# Mutating a minibinder against an OB-fold domain protein

The target was an OB-fold nucleic acid binding domain-containing protein from Schaalia sp. 19OD2882, or possibly one domain of it.

Target sequence: MRSGLALAGASASREGVEAEDEDRARRERGRIAVCDVQERAQVVLFGSLSSMTFPPEGAAAVLRATLHDGTGTIELLWHGRRSIPGLHVGARVEVEGVAGRQGGLLTIVNPLYRLVAPEHE

Starting 65-residue minibinder: QEDDEDLRIARELSEIMREYYEELQRRNRIADLQITVRIGDLLLRMRMNPDGLRFEMRRVRRRRQ

Predicted starting complex, target first:
Amino acid sequence: MRSGLALAGASASREGVEAEDEDRARRERGRIAVCDVQERAQVVLFGSLSSMTFPPEGAAAVLRATLHDGTGTIELLWHGRRSIPGLHVGARVEVEGVAGRQGGLLTIVNPLYRLVAPEHE
Amino acid sequence: QEDDEDLRIARELSEIMREYYEELQRRNRIADLQITVRIGDLLLRMRMNPDGLRFEMRRVRRRRQ
């Protein structure tokens, strides 16, 4: 039942082609790297959602996602939302908010967000 | 271009799975299901259970630009 934590660990690997593509896209947009984000900092981050978790009916309405930019990952939480139209795993997004820790994980709660269409470089 | 289509297919599948999960909940039925799908260079993992619906995605190989 806790295999999701093991999978999250495996999915947090930054090796390979995807990390290089994401890091380059971030650098081209001039955004700070997730690995450099400090607690209590107001940040604007650019990356892709490597995971999304939708709560079941009856549970507290909290939409969770993981943003990765090729240098690291950060958790995104939207309280009061069960879903956000257009926001799917694999979406390329820009998010803005204050980084903090929740349960030991770097997290932005209720970030401002913008979907970014992928285009050829 | 193939990357855009692969992502589109993955998003479509994710939307279908979310609608299915919602339908199971409306029927007060429970599914405990984990599916892994490869779409080109994308690996999409989908898990549904009473605790929620989770999607994970990663690209296992870079496409030539």

The site centered on target strand S50–F54, which paired with the binder's third strand through backbone hydrogen bonds from L53, F55 and M57. The binder's first helix lay against target F54 and target loop residues P56, E57 and H88.

All structures and mutation effects were inferred from computational predictions of the interface, not measured. Each round mutated the template, meaning the best design so far. Residues below are the binder's unless labeled as the target's.

## Round 1: L44Y/E56D/R63K

With L44Y/E56D/R63K installed, the binder was predicted to be far inferior. On the second strand, Y44 pressed against target V89, which leucine had only grazed. D56 stayed marginal, K63 stayed clear of the target, and R54 lost its hydrogen bond to target T53. The bulky tyrosine may have disturbed the strand pairing.

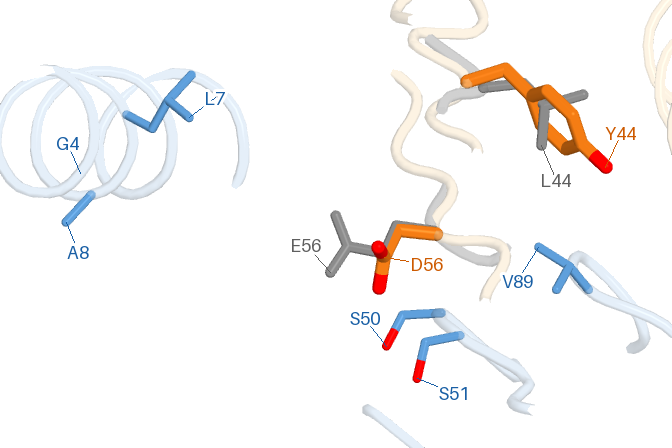
E56D and L44Y near target S50, S51 and V89, with old side chains gray, new ones orange and target residues blue. Throughout, dashed lines are the polar contacts of just the one model drawn; only those that persist from model to model count as bonds in the text.

## Round 2: F55H/E56N/R62E

In predicted binding, F55H/E56N/R62E made the binder inferior to the template. H55 kept phenylalanine's contacts, both H55 and N56 gained hydrogen bonds to target S51, and E62 made no lasting contact. The new bonds may not have repaid placing a polar ring against hydrophobic target F54 and V89.

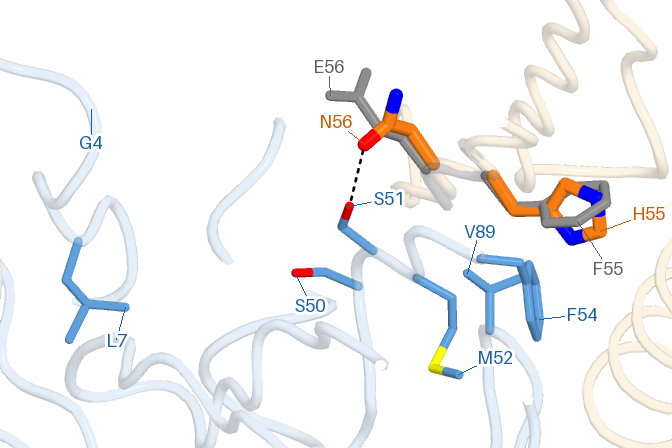
F55H and E56N beside target S51, M52, F54 and V89.

## Round 3: R59K/R62L

For modelled binding, R59K/R62L was inconsequential, and the template stood. Lysine, also long and cationic, preserved arginine's packing and backbone hydrogen bond with target E18. Loop residue 62 remained off the target, and a new salt bridge from R61 to target D21 brought no evident gain.

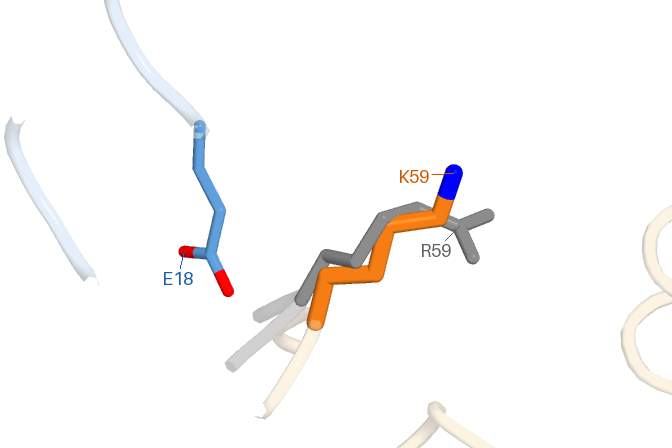
R59K beside target E18.

## Round 4: Q1E/L53Y/R61Y

The Q1E/L53Y/R61Y variant performed far worse than the template in the prediction. Y53 kept its backbone pairing with target F54 and added packing there, but the binder shifted and F55 lost its own contact with that residue. Positions 1 and 61 lost faint contacts. Y53 and F55 may have competed for one surface.

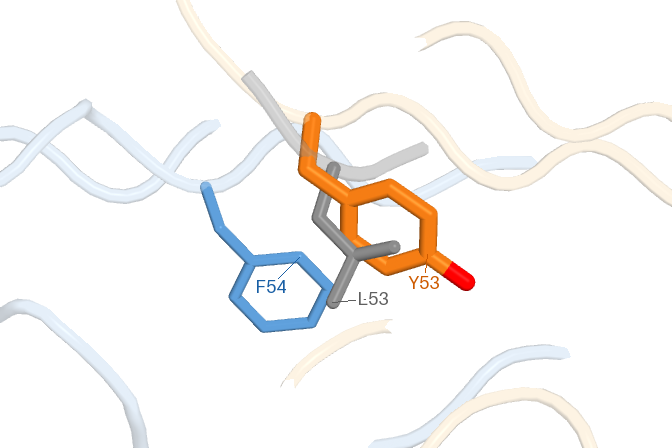
L53Y beside target F54.

## Round 5: R47I/R59K

The R47I/R59K variant was expected to bind about as tightly as the template and was not adopted. Position 47, on the second strand, stayed outside the interface. K59 again reproduced arginine's contacts with target E18, suggesting that either basic residue served.

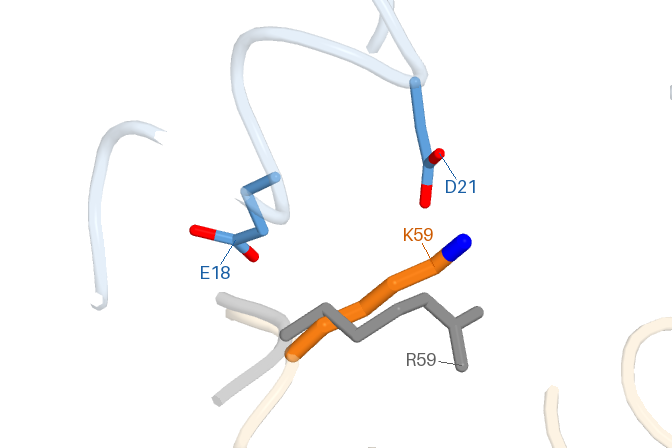
R59K near target E18 and D21.

## Round 6: R11E/L53F/M57Y

With R11E/L53F/M57Y, the predicted binder was far inferior. In the template, R11 had rested on target H88, L53 had paired with target F54, and M57 had paired with target S50 while covering target V89. The variant could not be placed reliably, so contacts could not explain the loss.

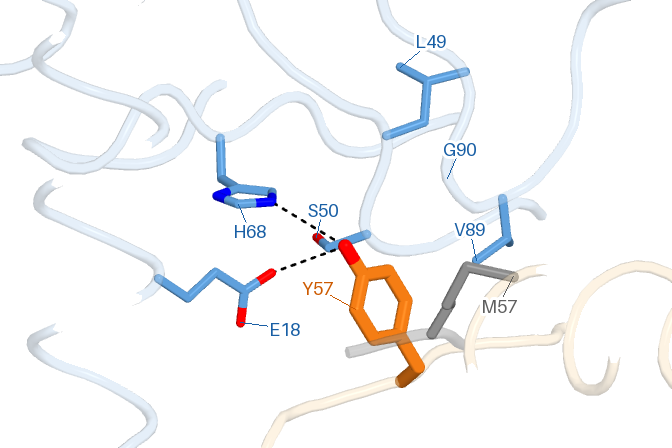
M57Y with target L49, S50 and V89.

## Round 7: R11K/L44M/E56I

In computed binding, R11K/L44M/E56I left the binder on par with the template, which was retained. K11 lay against target H88 as arginine had, while M44 and I56 stayed at the fringe. Flexible methionine apparently fitted where leucine had been.

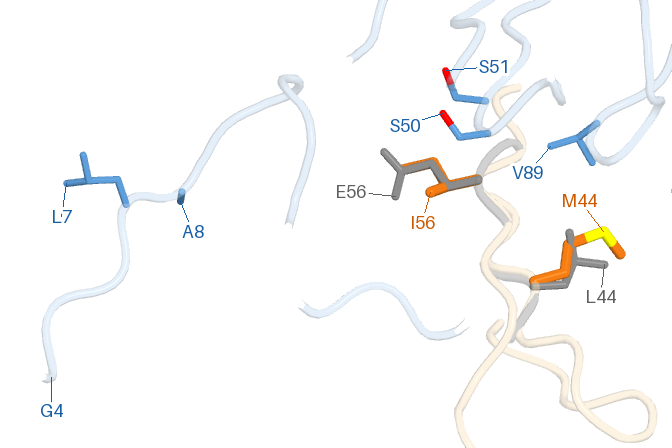
E56I and L44M near target S50, S51 and V89.

## Round 8: S14Q/E22R

For predicted binding, S14Q/E22R was beneficial, and this variant became the template. On the first helix, serine had scarcely reached target V89, whereas the longer glutamine packed against it and hydrogen-bonded to its backbone. R18 also gained a hydrogen bond to target S83. R22 made no stable contact, so Q14 seemed the likelier contributor, although neither was tested alone.

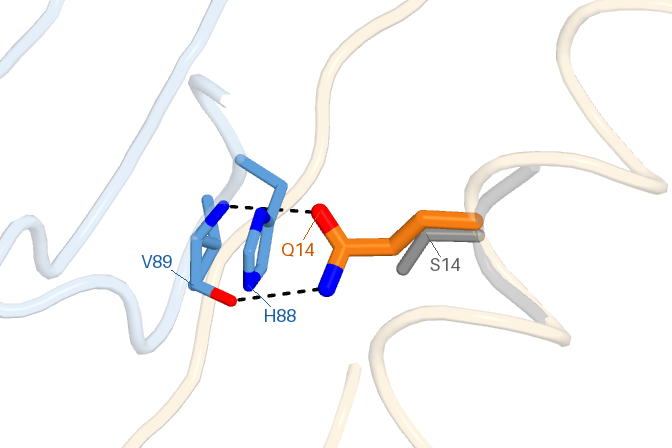
S14Q beside target H88 and V89.

## Round 9: G52A/R54Q

The G52A/R54Q variant performed on par with the template in the model and was set aside. A52 only brushed the target, much like glycine. Q54 gave up arginine's hydrogen bond to target T53, and R58 lost a salt bridge to target E15, suggesting that neither interaction was essential.

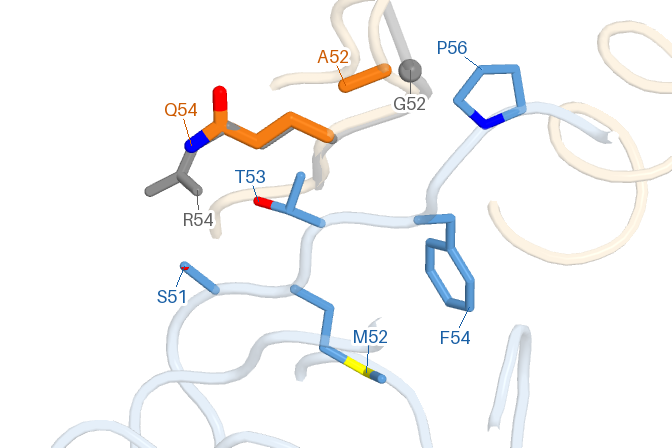
R54Q and G52A near target M52, T53, F54 and P56.

## Round 10: R11Q/R18Q/R58K

The R11Q/R18Q/R58K variant was expected to bind more weakly than the template. Q11 and Q18 still lay against target H88 and F54, respectively, but the hydrogen bond to target S83 disappeared, and K58 let go of target E15. Lost polar contacts or reduced positive charge could have been responsible.

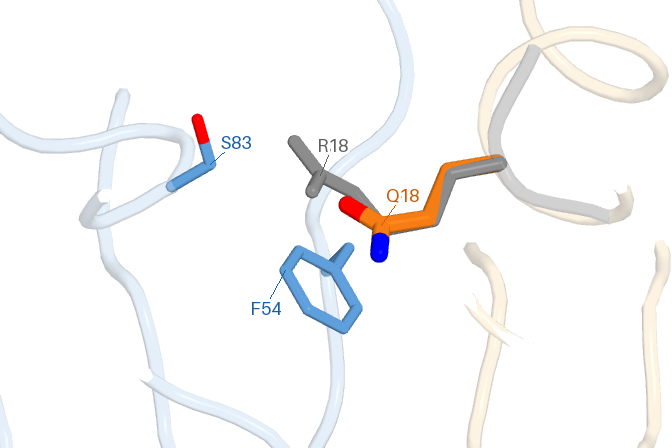
R18Q near target F54 and S83.

## Round 11: Q14L/G52Y/R59Y

Carrying Q14L/G52Y/R59Y, the binder was predicted to be far inferior. Leucine's nonpolar side chain could not replace glutamine's hydrogen bond to target V89. Y59 still touched target E18 but lost the backbone hydrogen bond. New packing between Y52 and target T53 apparently did not compensate.

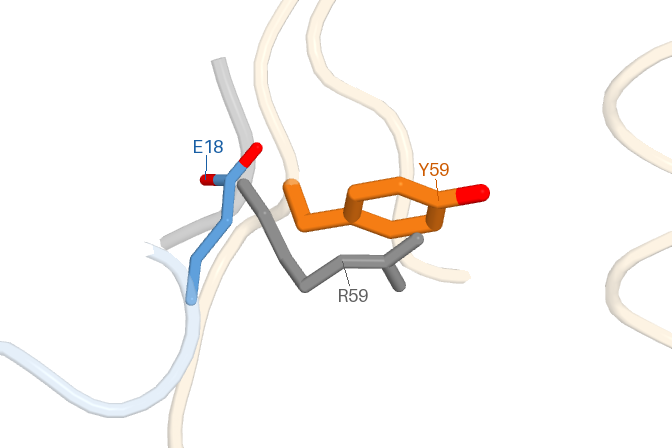
R59Y beside target E18.

## Round 12: L7Y/Y21I

In modelled binding, L7Y/Y21I made the binder far inferior to the template. Y7, like leucine, only skimmed target G90, while I21 lost tyrosine's contact with target P56. The binder shifted, and Q25 lost its packing on target P56 and its hydrogen bond to target E57. Aromatic rings stack well on proline, so Y21 may have anchored the helix.

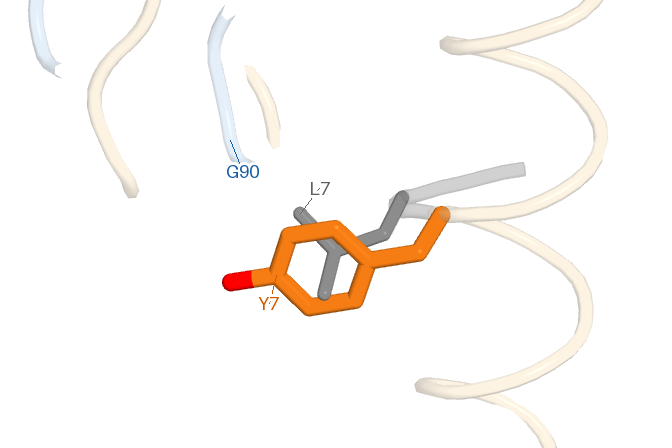
L7Y near target G90.

## Round 13: P50K/R58K

P50K/R58K made little difference to predicted binding and was not kept. Loop position 50 remained marginal to target P56. K58 lost arginine's packing and salt bridge with target E15, again suggesting that this pairing was dispensable.

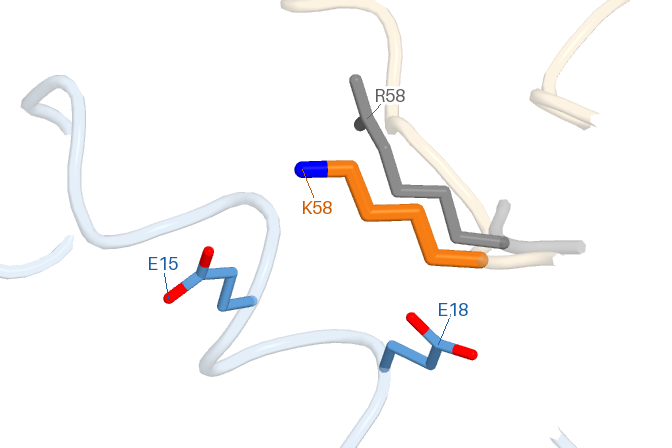
R58K near target E15 and E18.

## Round 14: R11K/Q14L/Y21W

The R11K/Q14L/Y21W variant fared far worse than the template in the prediction. K11 stayed on target H88, and L14 touched target V89 without glutamine's hydrogen bond. W21 spread across target F54, P55 and P56, while Q25 lost its packing on target P56 and E57. The missing bond, crowding by tryptophan, or both may have mattered.

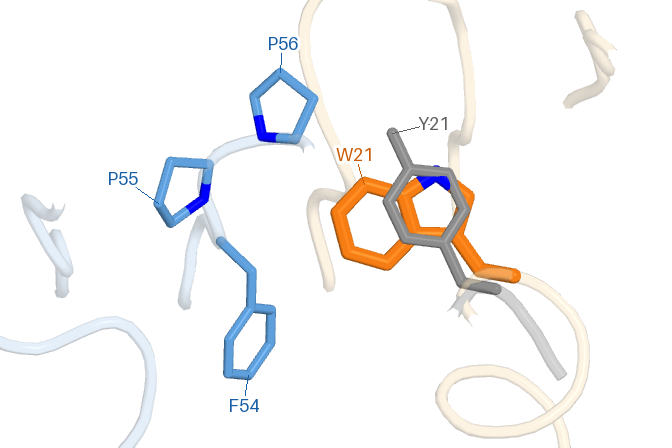
Y21W beside target F54, P55 and P56.

## Round 15: R11S/Q25R/R59N

The R11S/Q25R/R59N variant was expected to bind far more weakly than the template. S11 gained a hydrogen bond to target H88, but R25 lost hold of target E57, N59 lost the backbone hydrogen bond to target E18, and the binder shifted. Loosening two separate attachments plausibly outweighed the gain.

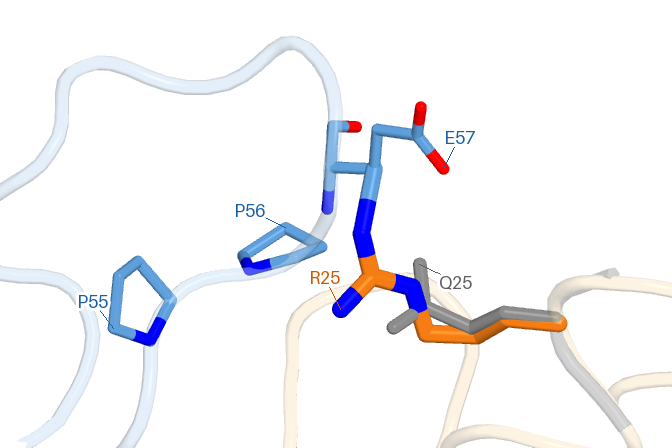
Q25R near target P55, P56 and E57, with the old binder laid onto the new pose.

## Round 16: L7Y/Q25D/R62L

With L7Y/Q25D/R62L installed, the binder was predicted to be equivalent, and the template stayed. Y7 settled onto target G90, while L62 largely withdrew from target V17. D25 kept the contact with target P56 and the hydrogen bond to the target E57 backbone, perhaps offsetting repulsion between the two acidic side chains.

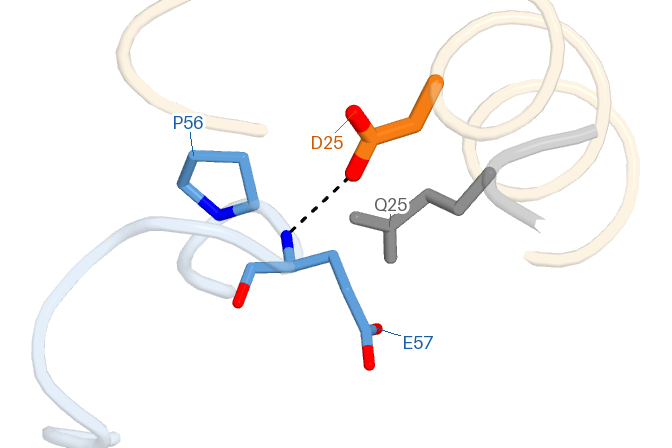
Q25D beside target P56 and E57.

## Round 17: Q1S/R54H/F55I

In predicted binding, Q1S/R54H/F55I made the binder superior, and it became the template. H54 kept the hydrogen bond to target T53 and added packing. I55 preserved the pairing with target M52 and the contacts with target F54 and V89, while S1 lay free. L53 now packed against target F54, and E56 against target S51. Isoleucine, hydrophobic and strand-favoring, may have helped seat the strand, but its contribution was not isolated.

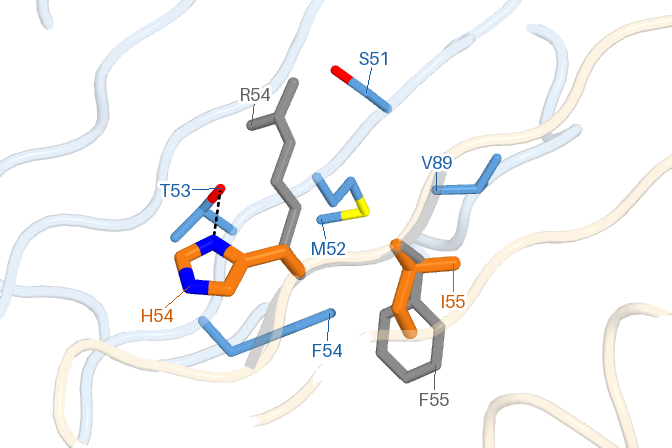
F55I and R54H beside target M52, T53, F54 and V89.

## Round 18: D4A/Q25S/I30V

For computed binding, D4A/Q25S/I30V was inconsequential, and it was not carried forward. S25 reproduced glutamine's contacts with target P56 and E57, suggesting that a small polar residue sufficed. A4 remained peripheral, V30 stayed off the target, and R22 gained contact with target E57.

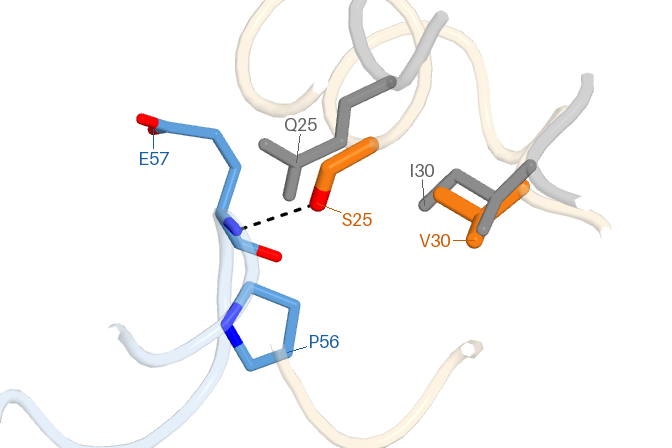
Q25S and I30V with target P56 and E57.

## The resulting design

The best design carried Q1S/S14Q/E22R/R54H/F55I. It was predicted to bind far better than the starting design, with a confidently modelled interface.

Final sequence: SEDDEDLRIARELQEIMREYYRELQRRNRIADLQITVRIGDLLLRMRMNPDGLHIEMRRVRRRRQ

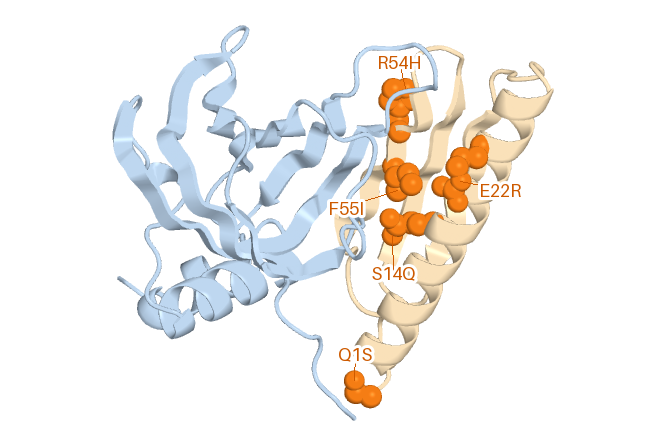
The final complex, with the target pale blue, the binder pale orange and side chains that differ from the start as orange spheres.

## What the target wants from a binder

The predictions favored a strand paired with target S50–F54 through binder positions 53, 55 and 57. Nonaromatic hydrophobic side chains (L53, I55 and M57) suited target F54 and V89, with H54 against target T53. Arginine or lysine at 59 preserved the backbone hydrogen bond to target E18.

On the helix, they favored glutamine at 14 to reach the target V89 backbone, arginine at 18 for target F54 and S83, and tyrosine at 21 on target P56. Position 11 accepted arginine or lysine, and position 25 accepted glutamine, serine or aspartate, each bonding to the target E57 backbone.

Disfavored designs carried aromatics at 44, 52, 53 or 57, histidine at 55, leucine at 14, arginine at 25, replacements for Y21, or nonbasic residues at 11, 18 or 59. Because every mutation came with others, these individual preferences remained inferences.